Side-chain substitutions in a nanobody against a DUF4258 protein

The target was the DUF4258 domain-containing protein from Parvibaculum sp.

Target sequence: MMGKPLLFTRHARTVMEERSIPEEWVTMTTARPDHLEHDPAQKGAFRAFLRIPAFGNRVLRVVYYEELDTCRVITVFFDRGARRKGLAT

Starting nanobody, numbered sequentially along the chain: QVQLVESGGGSVQAGGSLRLSCAASGVTSNLNAMGWFRQAPGKQREFVAAIMWKDGNTYYADSVKGRFTITRDNAKNTMYLQMDSLKPEDTAVYYCNAIQRIAPGRYENYWGQGTQVTVSS

Co-folded model of the target and the binder:
């Protein structure tokens, strides 16, 4: 299954630059997540989680809205709680 | 592969009611959640309601709370949306969404093709 093209909000681009998160990792996370759920805080958004072996198996969380032709990425970060809970295993 | 088929759309006058259904076929593992989204012309797709499959907890967009009710039939892998007190701004294509865990550590997100709801003033 191939993922939809991503659009990034200004906030998402800023945090990706600040945290040195490659677009490739975000694309992988939305296309083939280890865990996916509706976001309880951002209603209508999805939380996708992926363990990143290239970065010490840290778990990347991507929060996004899925539109017809694209996914709009709202924010991304490494989620220590998700790693400890094994959500992306 | 999971396929989602929406039904129950149509045209009604403001204040009327419609009931949408979404049947999930091809489910090979446990569903995690199902939901309804909608998209009006020229707008982004927006959340309407969701239901967690295991515990039945429901969530609603503020714009529909108190007017719409989401329910499920676990045995049939089918969810429903009862839409009451419909308003012209509820006019949209309504999409069924489902999240399935197909294997440990692998989740997939599925969308239906949509059903039109039109509310006339």
């Amino acid at each position: 299954m191939m993922g939809k093209p991503l659009l990034f909000t200004r906030h998402a681009r800023t945090v990706m630059e600040e945290r040195s998160i490659p677009e490739e990792w975000v694309t992988m996370t939305t296309a083939r997540p280890d865990h996916l759920e509706h976001d309880p805080a951002q209603k209508g958004a999805f939380r996708a989680f992926l363990r990143i072996p290239a970065f010490g198996n840290r778990v990347l969380r991507v929060v996004y809205y899925e539109e017809l032709d694209t996914c709009r990425v709202i924010t991304v970060f490494f989620d220590r709680g998700a790693r400890r809970k094994g959500l992306a295993t | 592969q999971v396929q989602l088929v929406e039904s129950g759309g149509g045209s009604v006058q403001a204040g009327g009611s419609l009931r949408l259904s979404c049947a999930a076929s091809g489910v090979t593992s446990n569903l995690n959640a199902m939901g309804w989204f909608r998209q009006a012309p020229g707008k982004q797709r927006e959340f309407v309601a969701a239901i967690m499959w295991k515990d039945g907890n429901t969530y609603y967009a503020d714009s529909v709370k108190g007017r719409f009710t989401i329910t499920r039939d676990n045995a049939k892998n089918t969810m429903y949306l009862q839409m009451d007190s419909l308003k012209p701004e509820d006019t949209a294509v309504y999409y069924c969404n489902a999240i399935q865990r197909i294997a440990p550590g692998r989740y997939e997100n599925y969308w239906g093709q949509g059903t039109q709801v039109t509310v006339s003033s």

All structures were generated by a model, and effects on binding were predicted from them rather than measured.

The first design carried N32Y in the nanobody's CDR1, a substitution predicted to be detrimental to binding. N32 had only grazed target L36, and with tyrosine in its place the nanobody could not be positioned reliably. The larger side chain may have been hard to accommodate at the interface edge. The starting nanobody remained the parent sequence.

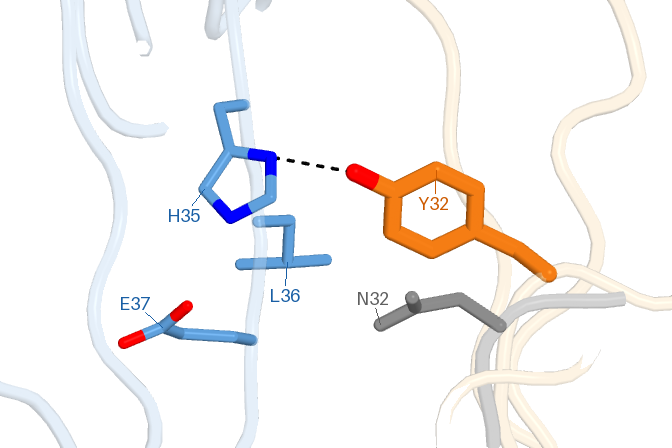
N32Y with target H35, L36 and E37, showing the old side chain in gray, the new one in orange and target residues in blue. These views use one predicted model apiece and draw its polar contacts as dashes; the text counts only contacts that most of the models share.

Incorporating I99F in CDR3 was expected to reduce affinity. I99 had packed against target L36, E37, H38 and F46, all in strands, whereas the phenylalanine design gave no dependable complex. This patch probably suited the compact, branched isoleucine better than a broad ring, and I99 was retained.

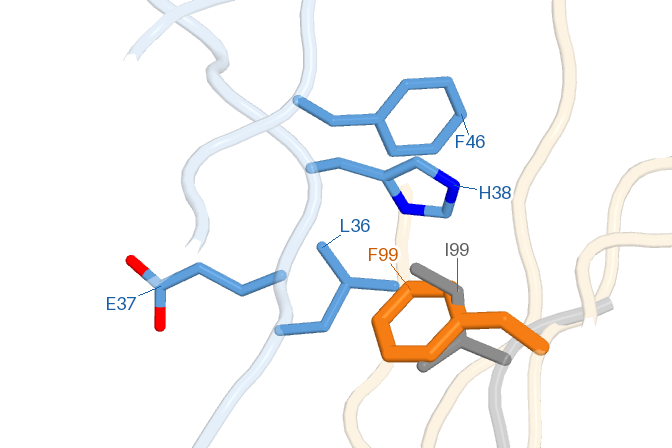
I99F with target L36, E37, H38 and F46.

In the Y110F design, the modelled interaction with the target was strengthened. Neither ring at this CDR3 position made steady contact with the target, but nanobody R106 gained packing against target R32. Removing the hydroxyl may therefore have acted indirectly, through the loop's conformation. Y110F entered the parent sequence.

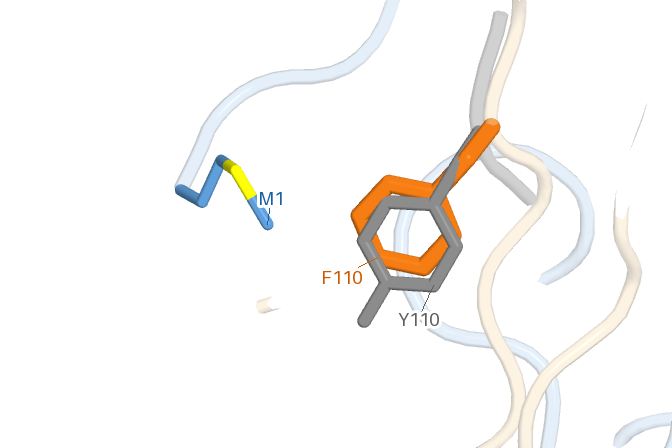
Y110F with target M1.

N32Y, repeated on this new background, was predicted to be strongly detrimental. The asparagine's slight contact with target L36 again gave way to an uncertain binding arrangement, so Y110F had not made tyrosine acceptable here. The substitution was discarded.

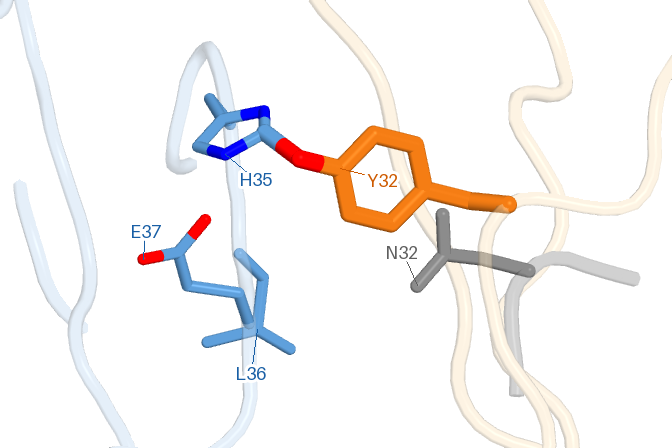
N32Y with target H35, L36 and E37.

Introducing R106E in CDR3 was expected to reduce affinity sharply. R106 lay near the like charge of target R32, so a negative side chain might have seemed attractive, yet no convincing complex emerged. The two arginines had also packed together, and that contact, which the shorter glutamate might not reproduce, may have outweighed their repulsion. R106 stayed.

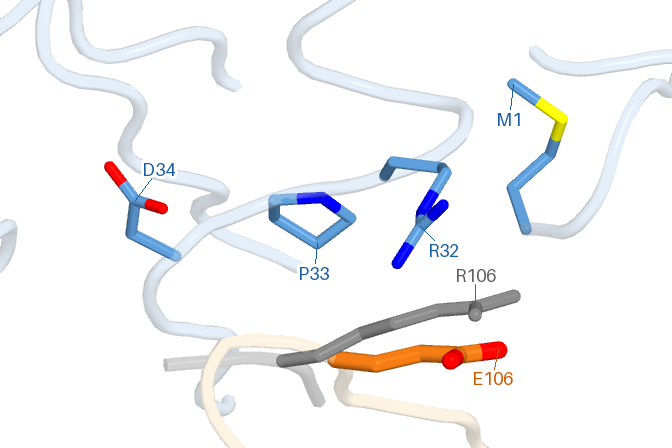
R106E with target M1, R32, P33 and D34.

In the I99L design, the computed interaction was greatly weakened. Isoleucine's packing on target L36, E37, H38 and F46 was replaced by no well-defined interface. Leucine has the same size and similar hydrophobicity but branches one carbon farther from the backbone, which suggested that shape mattered here. The parent sequence was unchanged.

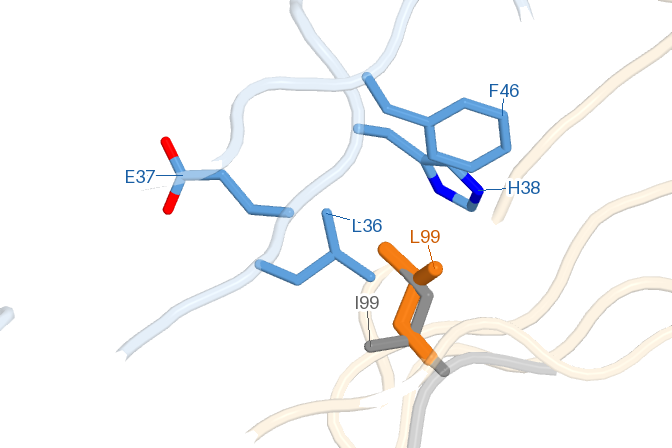
I99L with target L36, E37, H38 and F46.

As far as predicted binding went, G105A in CDR3 was beneficial. Glycine had brushed target P33 and D34; alanine kept those light contacts and added one with target T89. Elsewhere, nanobody framework residue Q44 gained a hydrogen bond to target R72. Alanine restricts the backbone more than glycine and may have steadied the loop. G105A joined Y110F in the parent sequence.

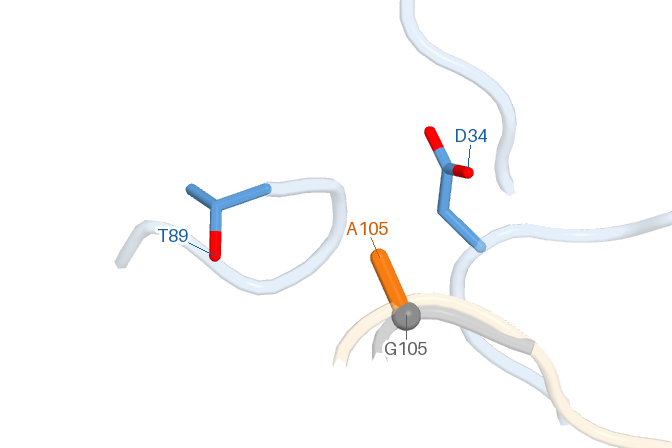
G105A with target D34 and T89.

Incorporating Y107F in CDR3 was expected to leave affinity about the same. Phenylalanine preserved the backbone hydrogen bond with target P33 and the packing on target D34, H35 and L36. The hydrogen bond to H35 disappeared, as did packing between nanobody F37 and target H38. The hydroxyl thus appeared dispensable, but without a clear gain the parent sequence kept Y107.

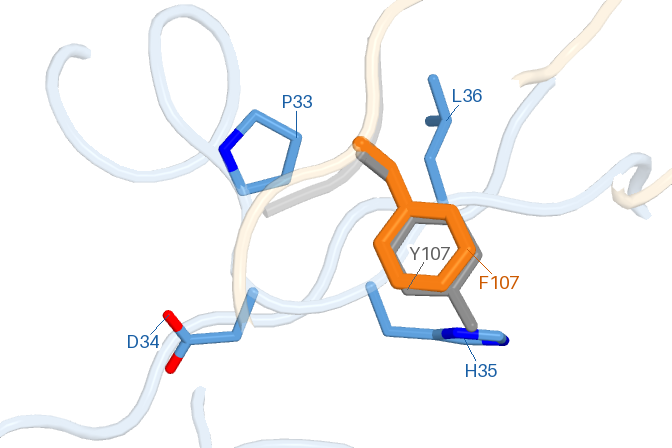
Y107F with target P33, D34, H35 and L36.

When N32Y was added to the parent sequence containing G105A and Y110F, the modelled interaction was weakened. Asparagine had only skimmed target H35, while tyrosine now packed on target H35 and E37. However, nanobody Q44 lost its hydrogen bond to target R72, and nanobody D62 lost a salt bridge with target K43. The ring may have gained local contact by shifting the rest of the nanobody, and it was not adopted.

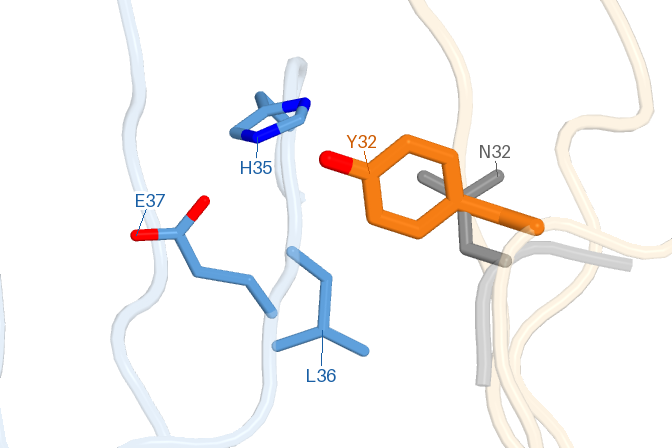
N32Y with target H35, L36 and E37.

N109R in CDR3 was predicted to be highly detrimental to binding. N109 had packed on target L36 and F46 while hydrogen bonding to target E66. Arginine could in principle have paired with that glutamate, but the design had no reliable placement on the target. The long, charged side chain probably did not fit the site, and it was rejected.

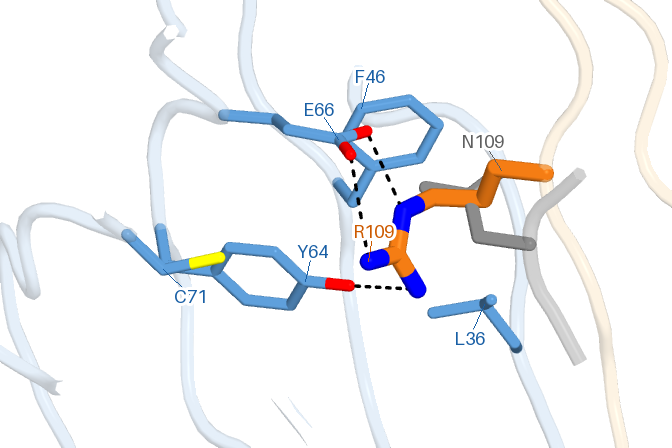
N109R with target L36, F46, Y64, E66 and C71.

Introducing N109G was expected to lower affinity greatly, and no credible complex resulted. Glycine had no side chain to take over the packing on target L36 and F46 or to reach target E66. Avoiding bulk was apparently not enough, and N109 was kept.

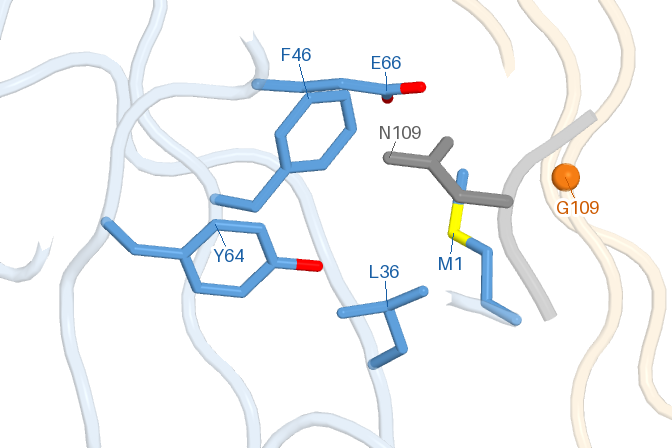
N109G with target M1, L36, F46, Y64 and E66.

In the N109V design, the predicted interaction was much weaker, with the binding geometry left unresolved. Valine is close to asparagine in size and might have suited target L36 and F46, but its side chain cannot donate a hydrogen bond to target E66. Together, the substitutions here suggested a need for a compact side chain that both packs and donates a hydrogen bond. Asparagine remained.

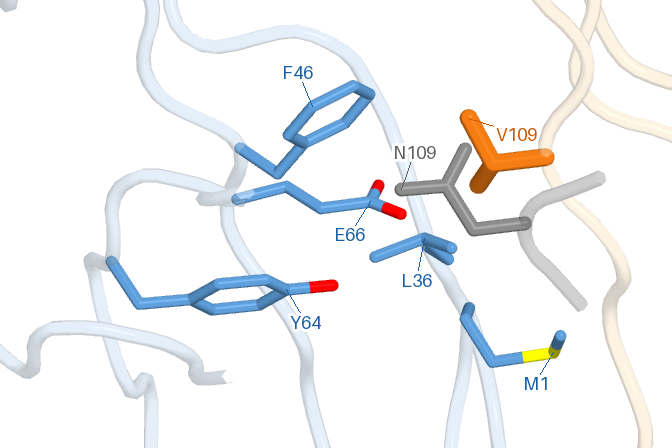
N109V with target M1, L36, F46, Y64 and E66.

For computed binding, Y107L was severely detrimental. Tyrosine had lain across target D34, H35 and L36, with its backbone bonded to target P33, whereas the leucine design could not be placed with confidence. Since phenylalanine had been tolerated, the important feature was probably the flat aromatic ring rather than hydrophobicity alone. Y107 was retained.

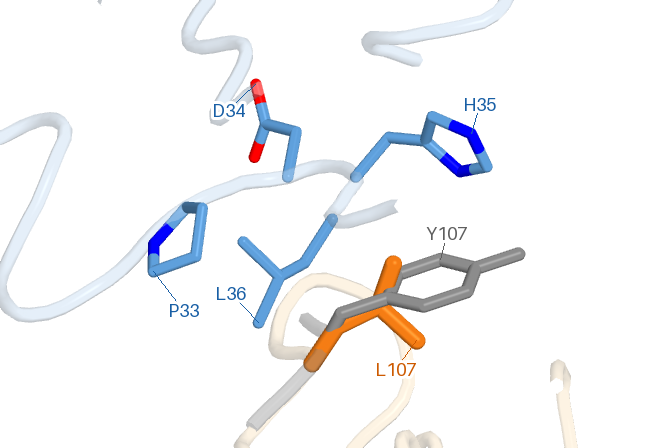
Y107L with target P33, D34, H35 and L36.

Incorporating I99T was expected to reduce affinity greatly, and it gave no trustworthy interface. Threonine branches at the same carbon as isoleucine, but it is smaller and polar, offering less nonpolar surface to target L36, E37, H38 and F46. Taken with I99F and I99L, this implied that the site favored isoleucine's combination of size, shape and hydrophobicity. I99 stayed in the parent sequence.

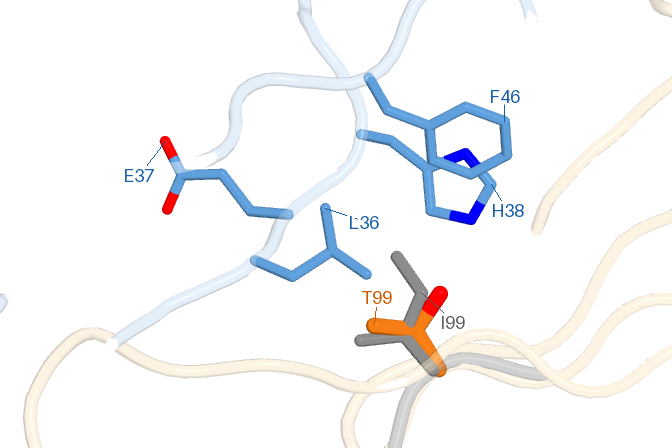
I99T, laid onto the earlier design's pose, with target L36, E37, H38 and F46.

In the S29F design, the modelled interaction was strengthened. Neither serine nor phenylalanine at this CDR1 position touched the target consistently, and the hydrogen bond from nanobody Q44 to target R72 was lost. The contacts therefore did not explain the improvement. S29F was carried forward.

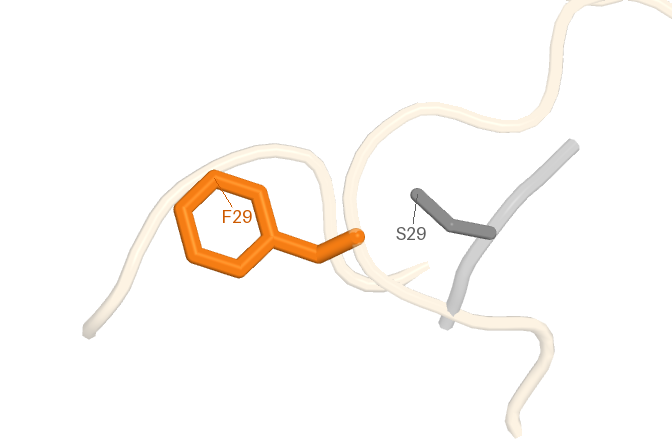
S29F, with no target residue close enough to be drawn.

As far as predicted binding went, Q100I in CDR3 was beneficial. Neither residue made lasting contact with the target, so there was again no direct explanation. Isoleucine favors an extended backbone and might have helped to position the neighboring I99. Q100I was added to the parent sequence.

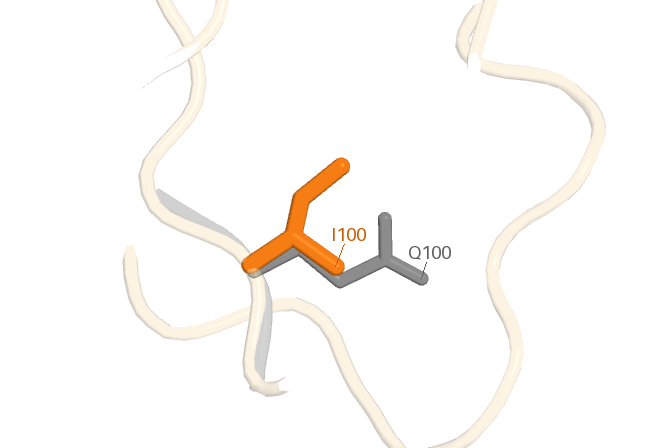
Q100I, with no target residue close enough to be drawn.

The best design combined S29F, Q100I, G105A and Y110F, and was predicted to bind far better than the starting nanobody, through a confidently modelled interface.

Final sequence: QVQLVESGGGSVQAGGSLRLSCAASGVTFNLNAMGWFRQAPGKQREFVAAIMWKDGNTYYADSVKGRFTITRDNAKNTMYLQMDSLKPEDTAVYYCNAIIRIAPARYENFWGQGTQVTVSS

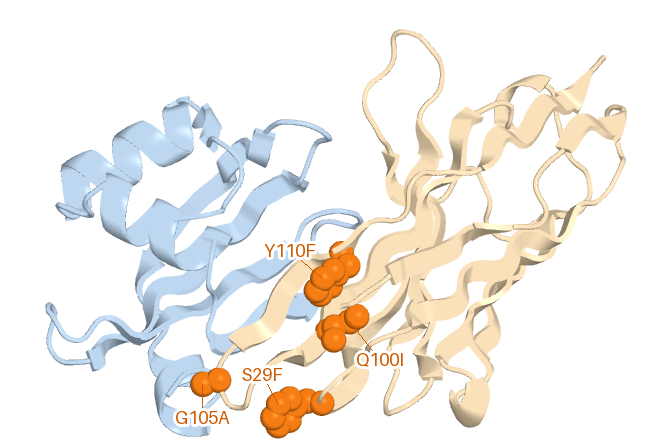
The whole final complex, with the target in pale blue, the nanobody in pale orange and the side chains that differ from the start as orange spheres.

The predictions favored a binder that covered the target's strand surface around L36, H38 and F46 with both CDR3 and framework residues. In CDR3, they favored isoleucine at 99, an aromatic ring at 107 with its backbone bonded to target P33, asparagine at 109 bonded to target E66, and arginine over glutamate at 106. Nanobody F37, F47 and W111 extended the packing across target H38, K43, G44, F46 and E66, while nanobody A50 and M52 rested on target H38. Hydrogen bonds also joined nanobody W111 and Y60 to target E66 and K43, respectively. None of these supporting positions was varied, so their preferences remained unknown.

The changes to avoid, according to the predictions, were reshaping I99, replacing N109 with a long, absent or nonpolar side chain, removing the ring at 107, reversing the charge at 106 and placing tyrosine at 32. The favored route left the central contacts intact and put more hydrophobic residues at nanobody positions 29, 100, 105 and 110, which touched the target little or not at all and probably acted indirectly.